Student: How does a small helical binder grip a site where greasy and aromatic side chains lie among charged groups and exposed backbone? The target is a cyanobacterial putative restriction endonuclease domain-containing protein.

Target: MVQNSPSPPINRLLKIAIIEVVSQTYRNEYSDKLIEYQDLGALYYVIYSSRCRRKPHLEIYKLVNGKYELQQGNPVWLPEIGLGIGCERGNYGGLTREWLYWYDAEGKRHSTSEEQIKEKVQEALTAQQEAKLARQEAKLAKQATQLAQQQAQRAQQRAQEEAQRAEKLAQRLRELGINPDNL

Starting minibinder: NSSDDADENHIVELILTFLGIIIRKYPDPEYISDAIQILESLYMEVKSPEAKAMIAAFIEELKAQ

Tutor: It has to cover the greasy surface without stranding polar groups that give up their water. Every structure and binding effect here is computed, so however believable, none is a measurement. Each mutant is compared with the template, the best design so far.

Student: Binder H10 rests on target Y92, W99 and L100 and hydrogen-bonds to the L100 backbone, while binder I38 touches target N11 and L13. Do H10L and I38V push predicted affinity up or down?

Tutor: Down. Leucine lies against target Y48, W99 and L100 but loses Y92 and the hydrogen bond, and the valine meets target I10 instead. Leaving that backbone without its partner may be costly, though either mutation could be responsible.

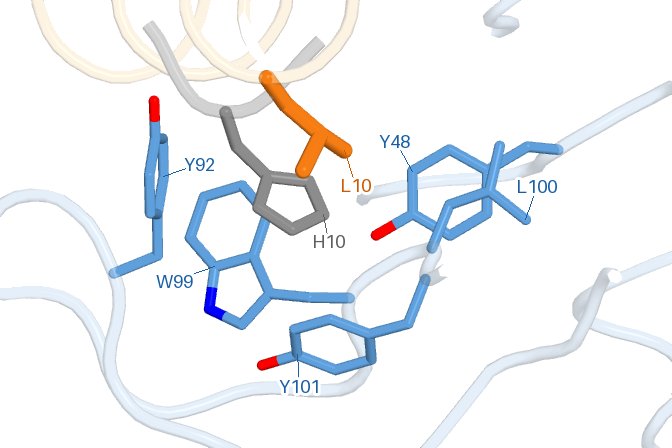
H10L near target Y48, Y92, W99 and L100, with the old side chain gray, the new one orange and target residues blue. These views use one predicted model apiece and draw its polar contacts as dashes; some don't hold up in repeat predictions, and the text doesn't count them.

Student: Binder A6 only grazes target Y92, L95 and W99. What is your verdict on A6M together with H10L?

Tutor: Unfavourable; predicted binding falls. Methionine reaches target G93 and W99 and the binder shifts, but leucine again gives up Y92 and the backbone bond. The shared H10L is the natural suspect.

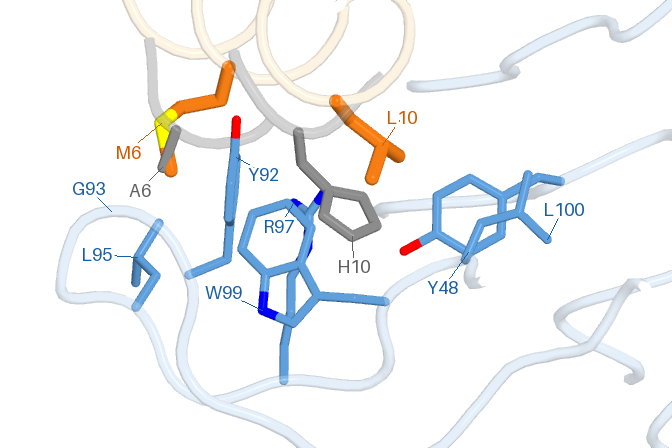
H10L and A6M beside target Y92, G93, W99 and L100.

Student: Binder E13, on the first helix with H10, hydrogen-bonds to target Y92 and S113 and leans on T112. Would H10R with E13S bind more weakly than the template, or more strongly?

Tutor: More weakly, the prediction says. Arginine keeps the bond to the target's L100 backbone and touches Y92, W99 and Y101, but serine scarcely reaches Y92 or S113. The lost hydrogen bonds at position 13 are a plausible cause, although arginine may contribute.

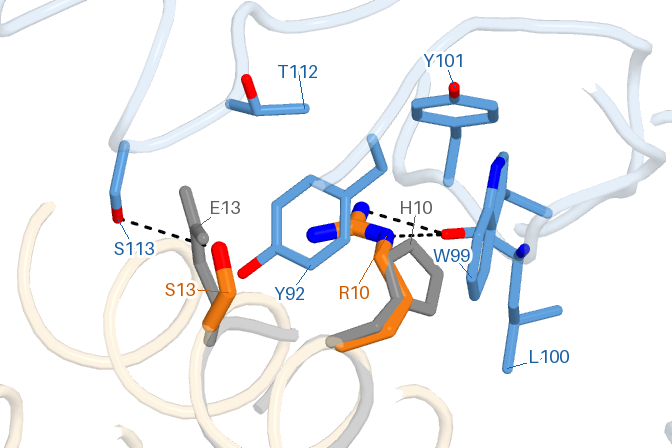
H10R and E13S among target Y92, W99, L100 and S113.

Student: Binder L14 sits against target L100, Y101 and W102, with its backbone hydrogen-bonded to W102. Summarise the consequence of H10E plus L14V.

Tutor: Predicted binding is essentially unaltered. Glutamate preserves histidine's contacts, backbone bond included, and valine loses only target Y101. Position 10 therefore seems to accept another polar residue that does the same job.

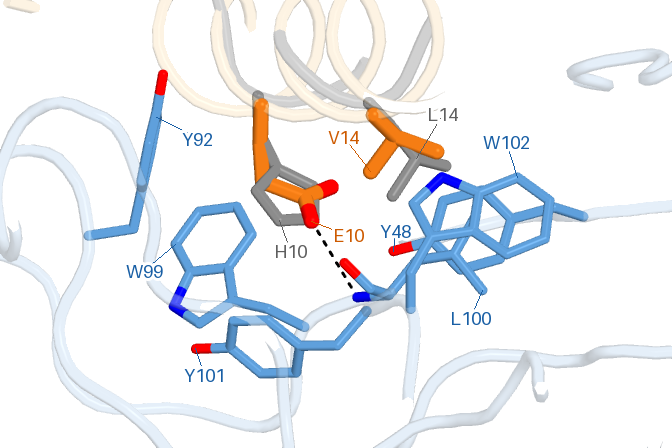
H10E and L14V with target Y92, W99, L100, Y101 and W102.

Student: On the second helix, binder E30 forms a salt bridge with target R12, and binder A35 brushes target L13. Is the E30M, A35L mutant predicted to bind more strongly?

Tutor: No, it appears comparable. Neither new side chain holds a steady contact, and the binder settles differently. That salt bridge looks dispensable, perhaps because water competes well for exposed charges.

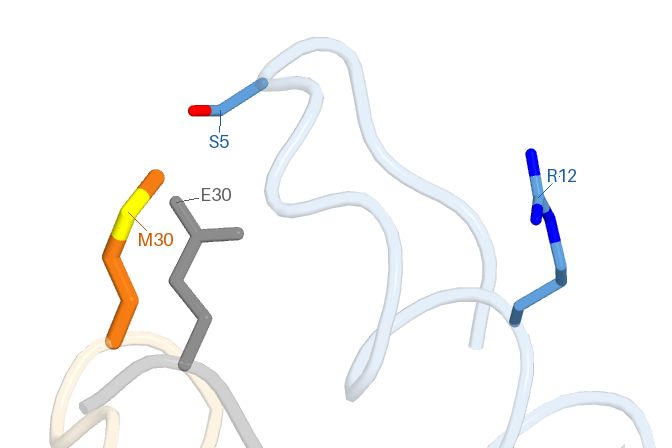
E30M near target S5 and R12.

Student: Binder I11 touches target V21, and binder I38 still lies on target N11 and L13. Which way do I11V and I38F move affinity?

Tutor: Neither way, by the prediction. Valine keeps target V21, while phenylalanine finds target I10 and L14 as the binder shifts and the bridge to target R12 opens. The second helix seems to trade one set of loop contacts for another. The starting design remains the template.

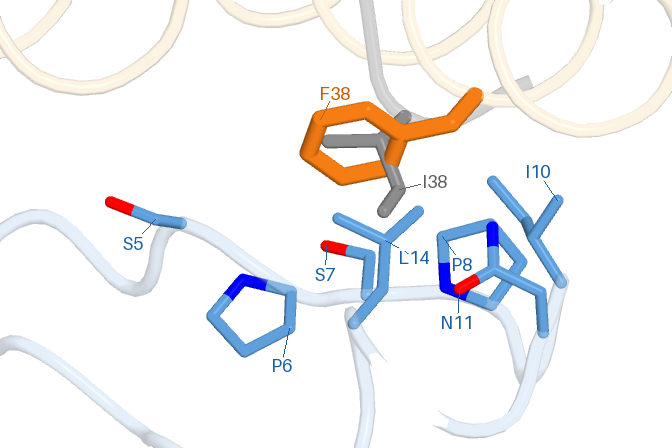
I38F beside target I10, N11 and L14.

Student: Binder T17 rests on target W102, and E13 has its bonds to target Y92 and S113. How would you judge E13D with T17I?

Tutor: Favourably; predicted binding rises, and this becomes the template. Aspartate keeps the hydrogen bonds, including the one to the target's S113 backbone, and fits against Y92. Isoleucine covers target W102 and T112, and binder I21 now meets target H110. A shorter acid has less flexibility to lose, and isoleucine suits an aromatic face better than threonine, so either might help.

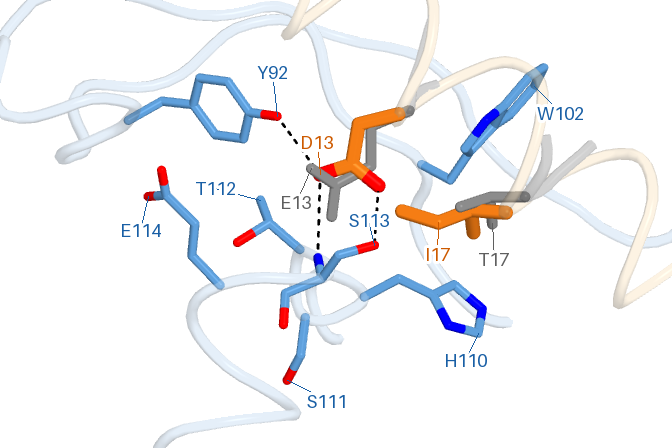
E13D and T17I with target Y92, W102, T112 and S113.

Student: In this template, binder F18 contacts target I81, L83 and W102, and binder K25 hydrogen-bonds to the target's I81 backbone. Should F18R with K25E bind more weakly or more strongly?

Tutor: It is expected to bind more weakly. Arginine lies along target L14, I81 and W102, while glutamate makes no lasting contact. Putting a charge among greasy residues could hurt, as could losing lysine's hydrogen bond.

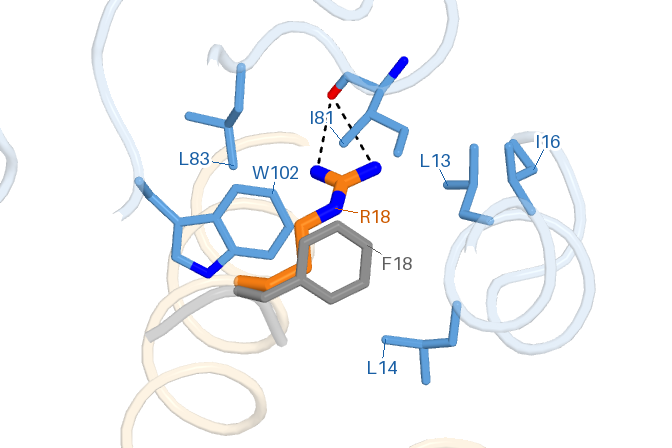
F18R among target L14, I81, L83 and W102.

Student: Binder D13 bonds to target Y92 and S113, and F18 is still on its greasy patch. Sum up D13Y combined with F18V.

Tutor: Greatly reduced binding is predicted. Tyrosine loses the hydrogen bonds and touches only target T112, valine keeps only W102, and the binder moves. A bulky ring probably cannot occupy the acid's polar niche, but the valine's share is unknown.

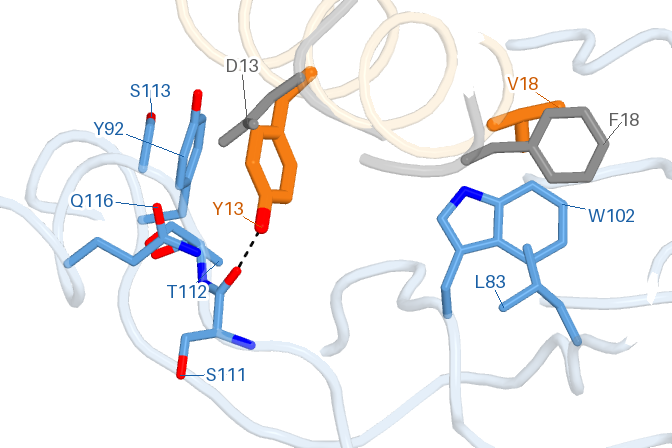
D13Y and F18V near target Y92, W102, T112 and S113.

Student: Binder I15 touches target V2, and binder I22 is only just in reach of target L13 and I81. Do I15M and I22N strengthen predicted binding?

Tutor: No, it looks much the same. Methionine skims target L14, asparagine skims target L13, and the salt bridges to target R12 disappear. Neither position seems to bear much load in this template.

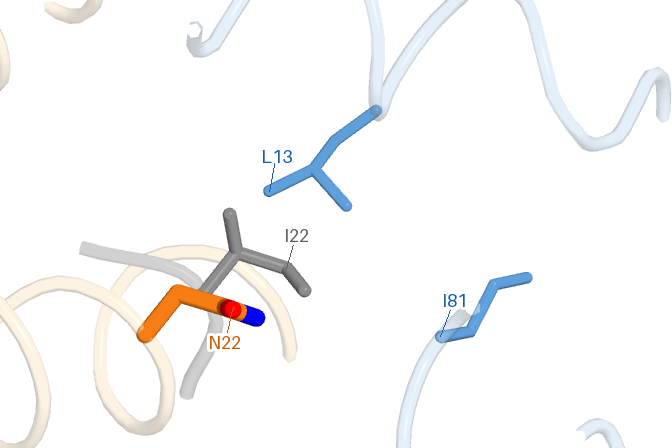
I22N beside target L13 and I81.

Student: Take binder D13, bonded to target Y92 and S113, and binder L14, lying on target L100, Y101 and W102. Do D13A and L14V send affinity up or down?

Tutor: Far down, in the model. Alanine makes none of the acid's hydrogen bonds, while valine keeps target L100 and W102. L14V was tolerated alongside H10E, so losing the acid is the likelier cause. That also fits the serine and tyrosine mutants.

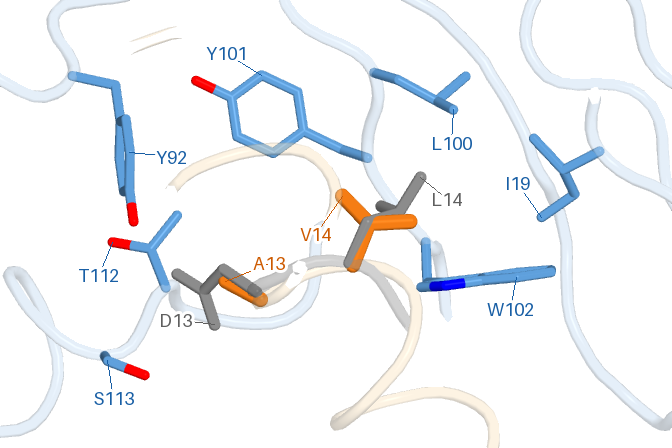
L14V and D13A with target Y92, L100, W102 and S113.

Student: What verdict goes to F18G alone, at the binder position that contacts target I81, L83 and W102?

Tutor: Favourable; computed binding goes up, and we have a new template. Glycine hardly touches the target, but binder I22 now settles against target I81 and L83, and binder S3 hydrogen-bonds to target R51. This comes despite D13 losing its bond to target Y92, and despite glycine usually destabilising helices. Perhaps removing the ring lets the helix seat better, though the contacts don't fully explain the gain.

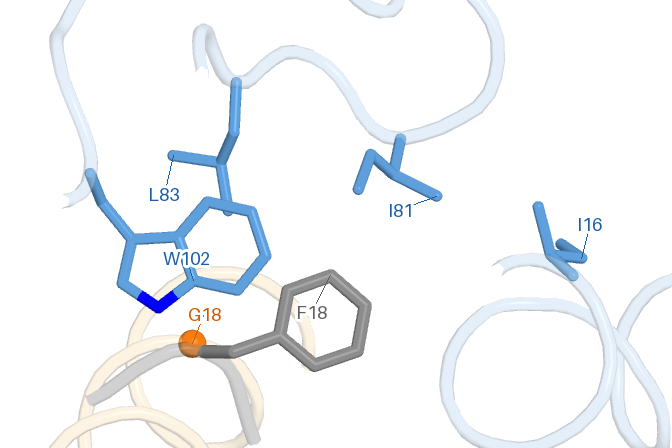
F18G near target I16, I81, L83 and W102.

Student: Binder I21 lies on target L83 and H110, and binder L14 keeps its place on target L100, Y101 and W102. Is L14I with I21S a weaker or a stronger binder?

Tutor: Stronger, according to the prediction, so both mutations enter the template. Isoleucine retains target L100, W102 and the backbone bond. Serine still touches target L83 and adds a hydrogen bond to the I81 backbone. The binder shifts, D13 regains its bond to target Y92, and H10 reaches target Y48. Satisfying exposed backbone is an attractive explanation, but the two mutations can't be separated.

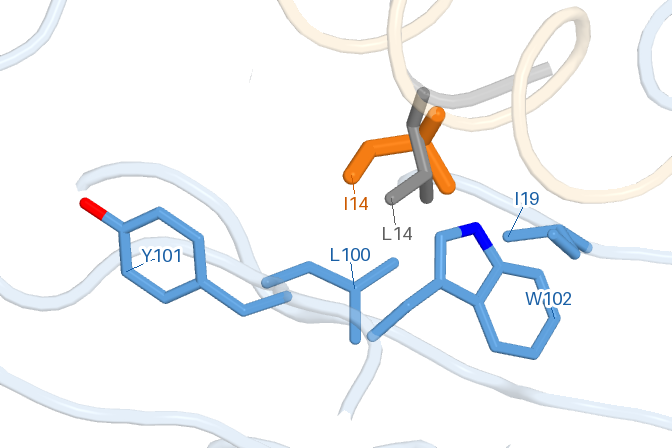
L14I against target I19, L100, Y101 and W102.

Student: Binder D7 now forms salt bridges with target R51 and R97. What is the consequence of D7E?

Tutor: No real change in predicted binding. Glutamate keeps both bridges and leans on target R51, while binder S3 loses its hydrogen bond to that arginine. The flexible arginines can probably accommodate an acid of either length.

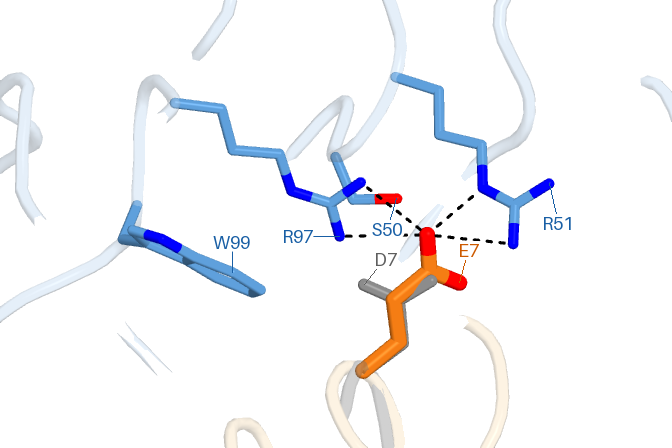
D7E with target S50, R51, R97 and W99.

Student: Binder I22 now nestles among target L13, L14, I16 and I81, and binder K25 touches target E80. Is the I22V, K25V mutant predicted to bind more strongly?

Tutor: No, more weakly. V22 keeps only target I81, V25 has no stable partner, and the binder shifts, losing its salt bridges to target R51. Position 22 tolerated asparagine when it was hardly engaged, but may matter now that it fills a greasy cluster. Replacing lysine could also be responsible.

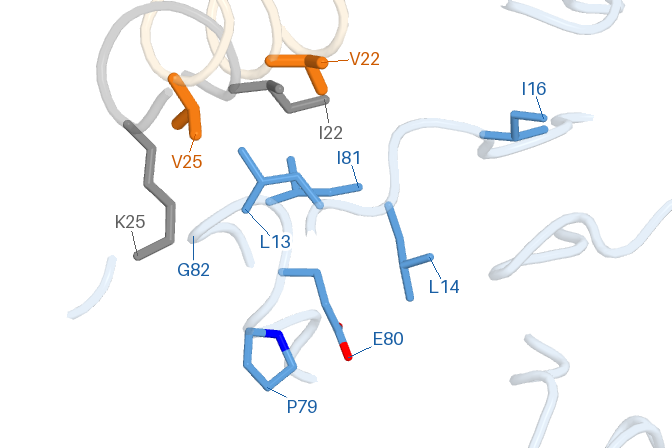
I22V and K25V near target L13, L14, I16, E80 and I81.

Student: Binder A6 sits at the fringe of target Y92, G93, L95 and W99. In your opinion, does A6I raise or lower affinity?

Tutor: Neither, as modelled. Isoleucine makes proper contact with those residues, while binder D13 stops packing against target Y92. Extra coverage at this edge brings no evident benefit, and the template stands.

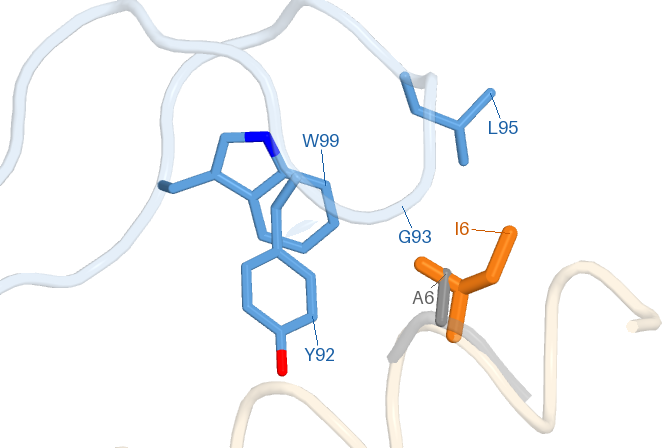
A6I beside target Y92, G93, L95 and W99.

Student: Which design comes out best overall?

Tutor: The one carrying E13D, L14I, T17I, F18G and I21S. It is predicted to bind far better than the starting design, with a confidently modelled interface.

Final sequence: NSSDDADENHIVDIILIGLGSIIRKYPDPEYISDAIQILESLYMEVKSPEAKAMIAAFIEELKAQ

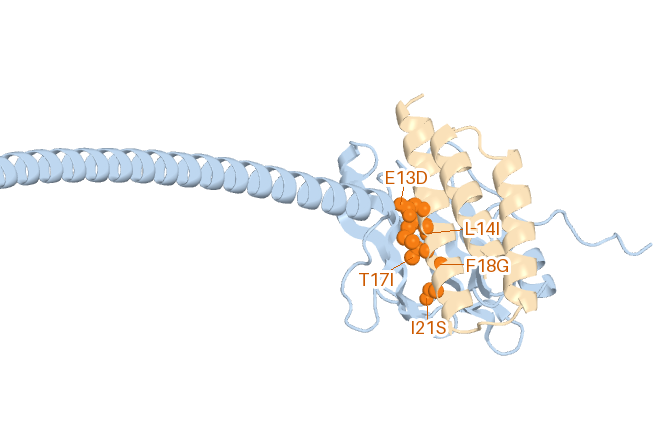
The whole final complex, with the target pale blue, the binder pale orange and side chains that differ from the start as orange spheres.

Student: So what does this target want from a binder?

Tutor: The predictions favor an interface carried mainly by the first helix. Binder position 13 wants an acid, aspartate in the best design, to hydrogen-bond with target Y92 and S113. Position 10 suits histidine or glutamate, which lie on target Y92 and W99 while bonding to the L100 backbone. Branched hydrophobic residues at 14 and 17 cover target L100 and W102, and either acid at 7 pairs with target R51 and R97.

Further along, they favor glycine over phenylalanine at binder position 18, serine at 21 for the target's I81 backbone, isoleucine at 22 for the greasy cluster, and keeping lysine at 25. Apart from glycine, those preferences rest on paired mutations. With the same caution, they argue against serine, alanine or tyrosine at 13, leucine or arginine at 10, and arginine or valine at 18. Added bulk at 6 and the changes tried on the second helix bring no predicted gain.